Biochemist: The target is a carboxypeptidase regulatory-like domain-containing protein, with this sequence: MPIITKPSSIPLATLLAGIALAGCQDSGPAIAPVSGTVTHHGKAVPNLTINFIPNNGRPSWGMTDSSGYYWLHWDEDHDGAEVGTHQVSVAFVPGSQGAESGRTKTPPATPAEQTAISSKYGIEKSPLILEVKPGSQTIDLKLD

The starting minibinder is: NHFFKKVWHMLQKMSEEELEKLKNILERMMRELEEHGGDEDVELTVKQIYNWVIIALRYLEKQ

Structure prediction before any mutation:
Amino acid sequence: MPIITKPSSIPLATLLAGIALAGCQDSGPAIAPVSGTVTHHGKAVPNLTINFIPNNGRPSWGMTDSSGYYWLHWDEDHDGAEVGTHQVSVAFVPGSQGAESGRTKTPPATPAEQTAISSKYGIEKSPLILEVKPGSQTIDLKLD
Amino acid sequence: NHFFKKVWHMLQKMSEEELEKLKNILERMMRELEEHGGDEDVELTVKQIYNWVIIALRYLEKQ
């Protein structure tokens, strides 16, 4: 019996069309890579967690290294944040827990600096409302 | 760092009931640290996890 139909091509074409339609409809949120540097009065701030909290959707987080550099994690497999408006807040972690990728070792924030930053930019009071745009971007945080 | 990364992902998978229980535990720990003092690293860690519990609860409320 010669090949009268190509069953693999028919089921495959139907499957591919179904995947394409589902992909367009269920593509999920747009995620953009985000990184940046955090400063306070011009000095980099190490050992700081950064929370990007969208109006609707999954929060992202990062942690500054010894140079004050951070990048965001979205889930276990993806880095970045959802495109859209975010409330951004910060919190300090112990120095042993900071990110390790910095090339310059900035002294830790003093207790007074930690209090000033946390009281203004913590989860309850942070005034930071930022837009995450499509595509890779740098978002520097000046916590003055 | 692997510790806070693991904690973040674990908290995002917890139920509202589990998060509320953890919230209450962390609030008690913060009160005890305020009243009796404690290691600064422990205090920072507890406060960081507490903030993330609040974020996780707010995320669940919006779903």

Structural biologist: All the structures and binding effects we discuss are computed rather than measured.

Biochemist: Take Q48S, in the binder's third helix. Q48 hydrogen-bonds to target T49 and rests against T49 and V93. Would the mutation be a step backward?

Structural biologist: No, it is predicted to be a step forward, and it is carried into the best design so far. S48 only grazes target A91, F92 and V93, so added contacts don't explain the gain. Perhaps a small side chain lets the helix settle more comfortably against the target.

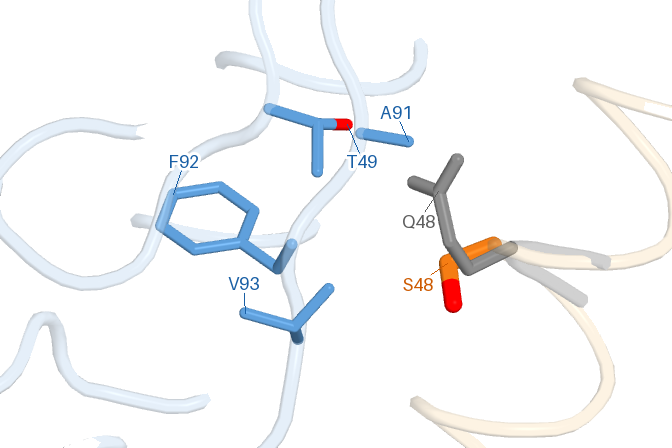
Q48S beside target T49, A91, F92 and V93, with the old side chain gray, the new one orange and target residues blue. Dashes in these pictures mark polar contacts in a single prediction; the text counts only contacts that most of the models share.

Biochemist: Further along that helix, A56 has no consistent contact with the target. How would you characterise the outcome of A56E?

Structural biologist: Improved binding is predicted, so E56 joins S48. The glutamate forms a salt bridge with target R58, and placing a negative charge near that arginine probably helps. Elsewhere, binder Q12 gains a hydrogen bond to the backbone of target W74, and binder I54 replaces the binder's own R58 in touching target I123.

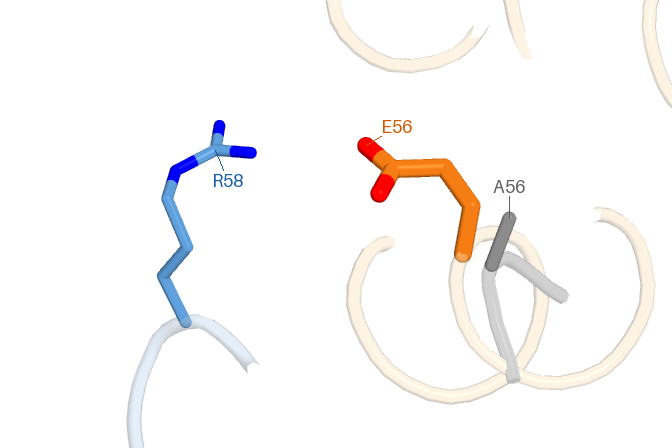
A56E shown with target R58.

Biochemist: Binder D41, early in the third helix, lies against target P94. Does D41Y sacrifice binding strength?

Structural biologist: No, predicted strength is preserved, but without a gain D41 stays. Tyrosine meets the same proline, while binder F4 loses touch with target Q97. The larger ring finds no additional partner, which may be why it adds nothing.

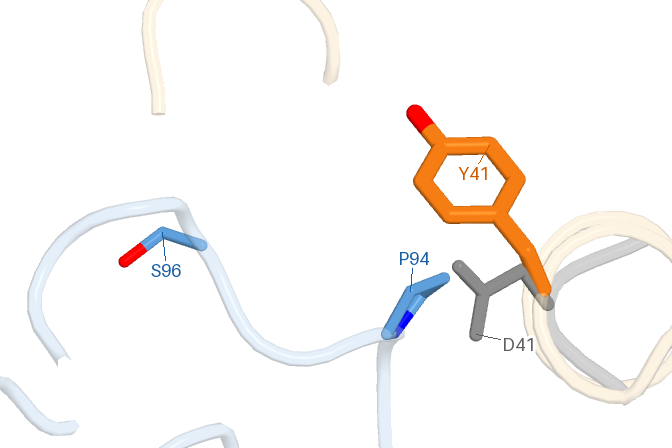
D41Y shown with target P94 and S96.

Biochemist: One turn along, binder L44 nestles against target V93 and P94. Does L44I leave binding intact?

Structural biologist: No, it impairs predicted binding, and leucine is retained. Isoleucine touches the same two residues, so the contacts alone don't account for the loss. Its branch lies closer to the backbone, which may suit both this surface and the helix less well.

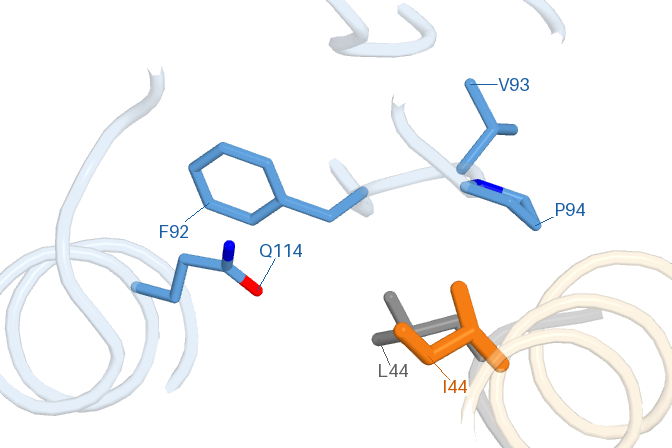
L44I shown with target F92, V93, P94 and Q114.

Biochemist: In the binder's first helix, K5 leans on target W61. Can K5R be regarded as beneficial for engaging the target?

Structural biologist: No, it is predicted to be inconsequential, so K5 remains. Arginine keeps the W61 contact, touches and hydrogen-bonds to target H73, and forms a salt bridge with target D79. Those polar interactions may only repay the cost of shedding water and immobilising a flexible side chain.

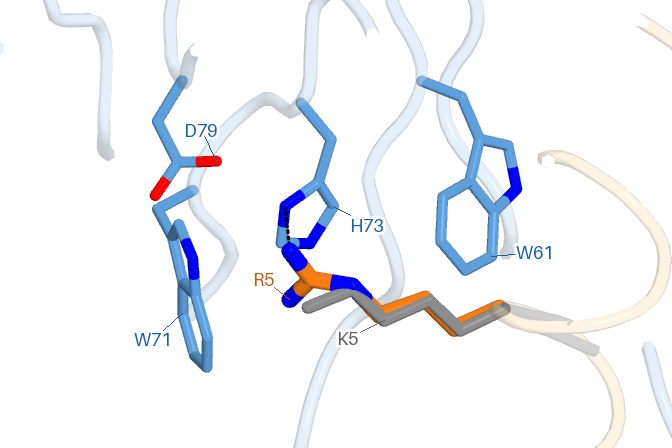
K5R shown with target W61, W71, H73 and D79.

Biochemist: Q12, in the same helix, touches target R58 and hydrogen-bonds to the backbone of W74. If the Q12Y variant were built, would it beat the best design so far?

Structural biologist: Probably not; they are predicted to be even, and Q12 stays. Tyrosine lies against target R58 and D75 but gives up the hydrogen bond. One modest interaction may simply be replacing another.

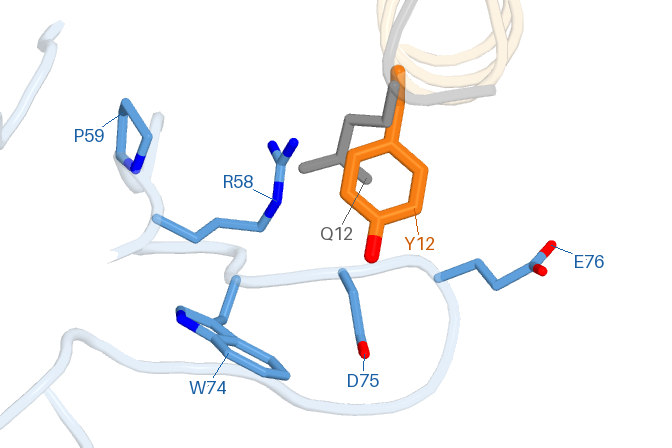
Q12Y shown with target R58, P59, W74, D75 and E76.

Biochemist: Return to binder L44 and its contacts with target V93 and P94. Would L44P be a step backward?

Structural biologist: Yes, predicted binding worsens greatly, and the mutation is dropped. Proline only brushes target F92 and P94, although binder S48 gains a hydrogen bond to the F92 backbone. The likely cost is lost hydrophobic packing, compounded by strain in the helix, since proline lacks the amide hydrogen that helical hydrogen bonding uses.

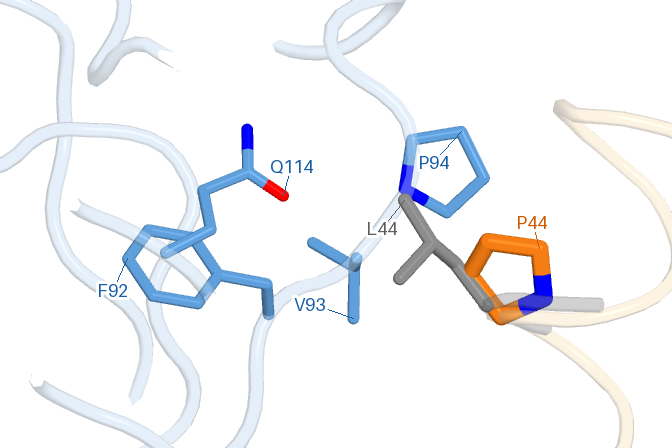
L44P shown with target F92, V93, P94 and Q114.

Biochemist: K13, in the binder's first helix, forms a salt bridge with target E76. Characterise the binding outcome of K13Q.

Structural biologist: Essentially unchanged binding is predicted, and K13 is kept. Glutamine has no lasting target contact, and the bridge between binder E56 and target R58 disappears too. Neither direct pairing seems essential, perhaps because water competes well for charged groups at a protein surface.

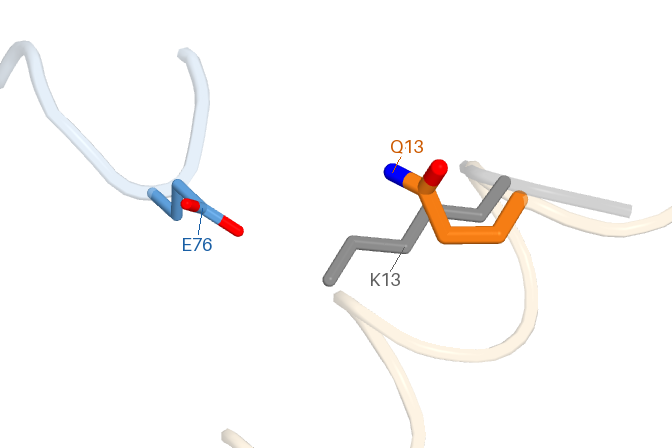
K13Q shown with target E76.

Biochemist: Late in the binder's third helix, Y59 lies across target G57, R58 and P59. Does Y59N sacrifice binding strength?

Structural biologist: Yes, a great deal of predicted strength is sacrificed, so tyrosine stays. Asparagine reaches only target P59. Binder Q12 also loses its hydrogen bond to target W74, and binder E56 its bridge to target R58. The broad aromatic ring probably covers this loop in a way a small polar group cannot, and may steady the neighbouring contacts.

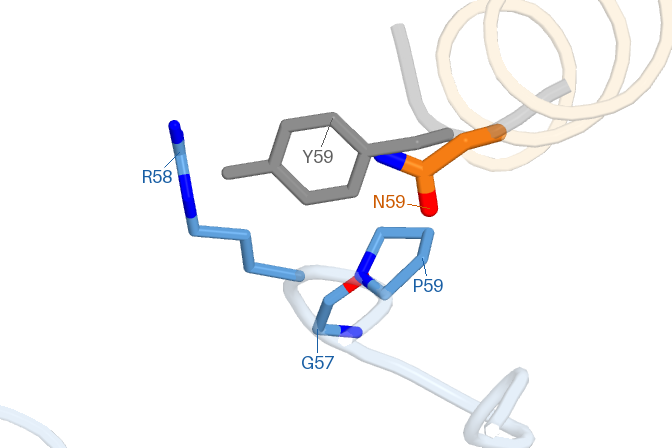
Y59N shown with target G57, R58 and P59.

Biochemist: In the best design so far, E56 pairs with target R58. Does shortening it with E56D leave binding intact?

Structural biologist: Yes, predicted binding is essentially untouched, and E56 remains. Aspartate makes no persistent target contact, while binder K5 picks up target H73. Since the charge survives and the bridge does not, general electrostatic attraction may matter more here than a precise pairing.

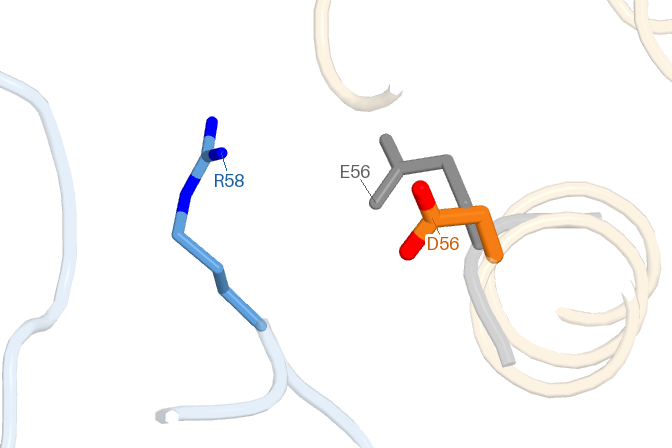
E56D shown with target R58.

Biochemist: Binder Q12 still touches target R58 and bonds to the W74 backbone. Can Q12L be regarded as beneficial?

Structural biologist: No, its computed effect is negligible, and it is not adopted. Leucine gives up both interactions and rests against target D75. With tyrosine also tolerated, the glutamine's hydrogen bond appears to be replaceable.

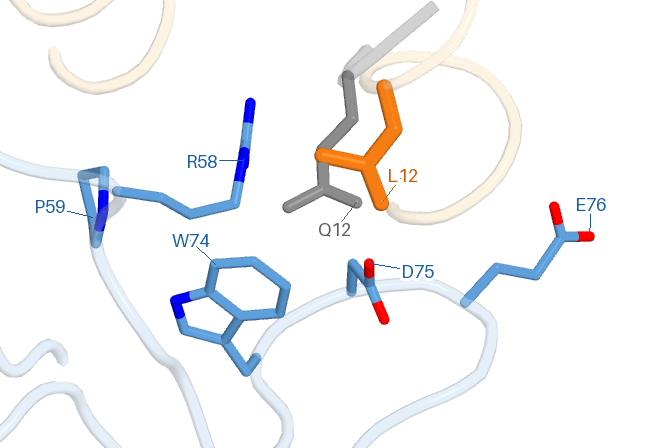
Q12L shown with target R58, P59, W74, D75 and E76.

Biochemist: Y59L puts an aliphatic side chain where the binder's tyrosine covers target G57, R58 and P59. Assuming that variant were built, would it beat the best design so far?

Structural biologist: Probably not; it is predicted to fall far short, so Y59 is retained. Leucine touches target I53 and P59 but leaves G57 and R58. As with asparagine, the binder loses its Q12 hydrogen bond and E56 salt bridge. Hydrophobicity alone seems insufficient, which points to the reach and flat shape of tyrosine.

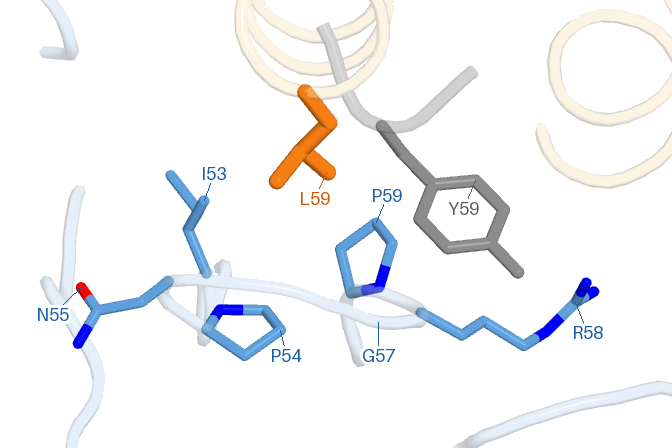
Y59L shown with target I53, P54, N55, G57, R58 and P59.

Biochemist: Near the binder's C-terminus, K62 hydrogen-bonds to the backbone of target N55. Would K62R be a step backward?

Structural biologist: No, the prediction is more like standing still, and lysine stays. Arginine bonds to the backbone of the same residue. Both are long, positively charged hydrogen-bond donors, so they probably do the same job.

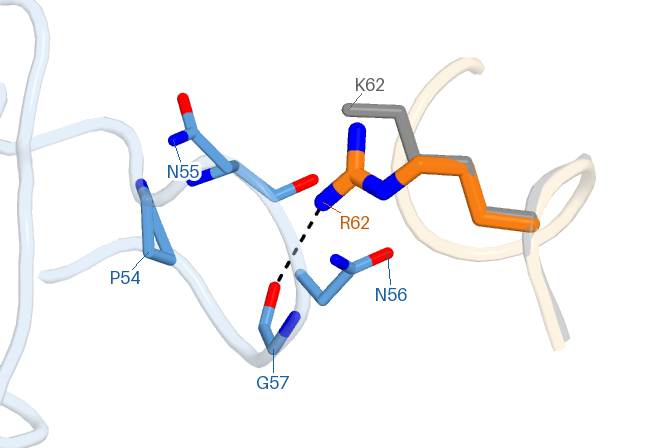
K62R shown with target P54, N55, N56 and G57.

Biochemist: H9, in the binder's first helix, sits against target E76. How would you characterise H9F?

Structural biologist: Improved binding is predicted, and F9 is carried forward with S48 and E56. Phenylalanine spans target H73, D75 and E76. Though polar, those residues offer a ring and methylene groups for packing, and the wider coverage plausibly helps.

Other contacts shift as well and may contribute. Binder K5 reaches target H73, and binder S48 hydrogen-bonds to the backbone of target F92. Binder W52 gains contact with target V93 while losing its hydrogen bond to target N51, and binder F4 lets go of target Q97.

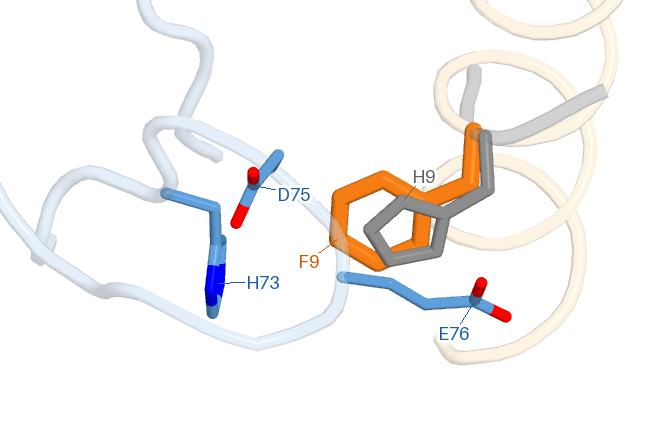
H9F shown with target H73, D75 and E76.

Biochemist: H36, in the binder's second helix, has no regular partner on the target. Does H36E sacrifice binding strength?

Structural biologist: No, modelled strength is preserved, and the best design so far keeps H36. Glutamate finds no partner either, so this position is probably too far from the interface for the change to matter.

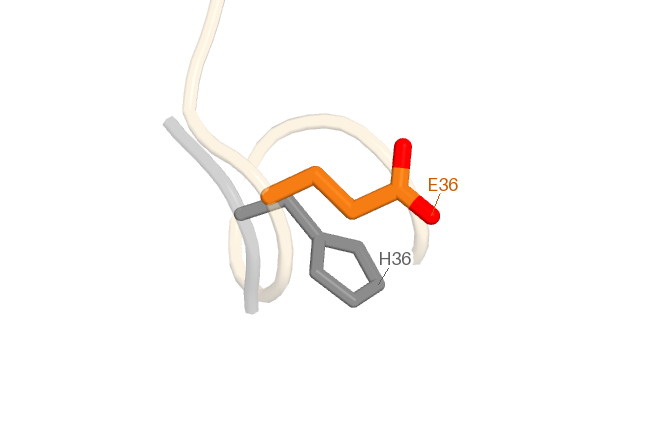
H36E, with no target residue close enough to be drawn.

Biochemist: E56Q removes the charge from the binder glutamate that bridges to target R58, while keeping roughly its shape. Does it leave binding intact?

Structural biologist: No, it is predicted to impair binding, so E56 stays. Glutamine holds no stable target contact. Binder Q12 loses contact with target R58, binder S48 loses its bond to target F92, and binder W52 trades target V93 for its earlier bond to target N51. Aspartate matches glutamate, albeit before F9 is introduced, whereas alanine and glutamine both trail it. Negative charge is therefore the likely useful feature.

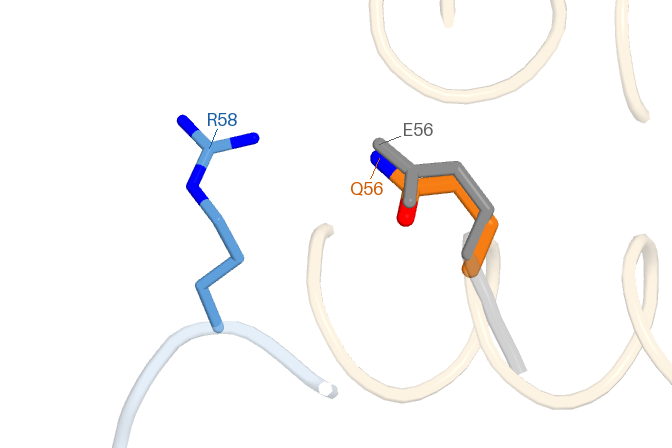
E56Q shown with target R58.

Biochemist: L44F enlarges the binder side chain that meets target V93 and P94. Can it be regarded as beneficial for engaging the target?

Structural biologist: No, it is predicted to be highly detrimental, and L44 remains. Phenylalanine keeps only P94. Binder F4 comes away from target W61, and binder W52 leaves target V93 and regains its bond to target N51. The ring may be too bulky for this spot, disturbing how both helices sit.

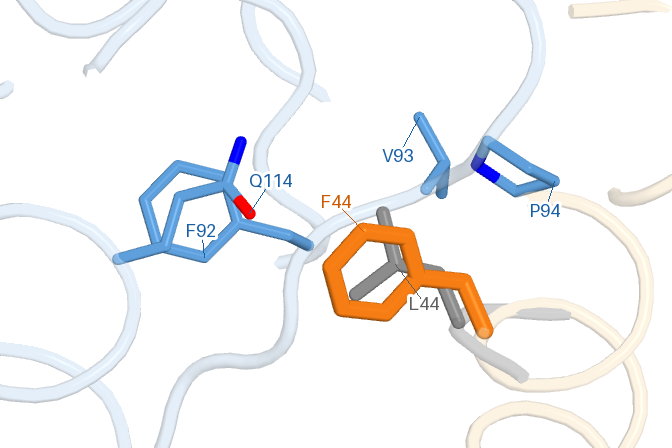
L44F shown with target F92, V93, P94 and Q114.

Biochemist: The binder's own N51, in the third helix, touches target I123. If the N51Q variant were built, would it beat the best design so far?

Structural biologist: Probably not; they are expected to be even, so asparagine is kept. Glutamine still touches I123 and adds hydrogen bonds to target S89 and the V90 backbone, but binder S48 loses its bond to target F92. The gains and the loss may cancel.

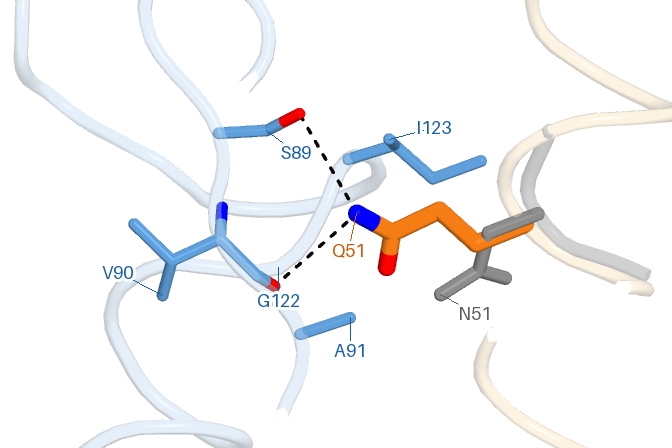
N51Q shown with target S89, V90, A91, G122 and I123.

Biochemist: Which design comes out best overall?

Structural biologist: The one combining Q48S, A56E and H9F. It is predicted to bind far better than the starting design, and its interface is modelled with confidence. Its sequence is: NHFFKKVWFMLQKMSEEELEKLKNILERMMRELEEHGGDEDVELTVKSIYNWVIIELRYLEKQ

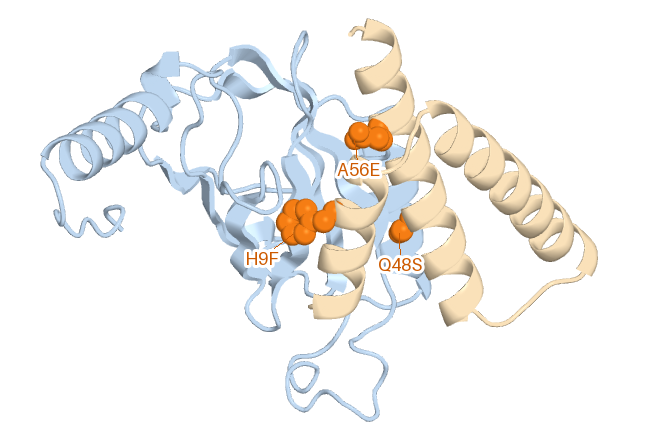
The whole final complex, with the target pale blue, the binder pale orange and the side chains changed by H9F, Q48S and A56E as orange spheres.

Biochemist: What does this target want from a binder?

Structural biologist: The predictions favor close-fitting side chains on the binder's first and third helices. The most sensitive positions tried are 44, where leucine fits target V93 and P94, and 59, where tyrosine covers the target loop from G57 to P59. They also favor a small serine at 48 beside target F92, a negative charge at 56 near target R58, and phenylalanine at 9 against target H73, D75 and E76.

Binder F4, W8 and W52 gather around target W61, while binder I55 meets target N51, I53, P59 and I123. These look like the hydrophobic core of the interface, though no variant tests them.

The predictions argue against isoleucine, proline or phenylalanine at 44, asparagine or leucine at 59, and neutralising 56. The substitutions tried at binder positions 5, 12, 13, 36, 41, 51 and 62 make little computed difference, even where they add hydrogen bonds or a salt bridge. What the predictions favor is a good fit at the sensitive positions and a well-placed negative charge, more than extra polar contacts.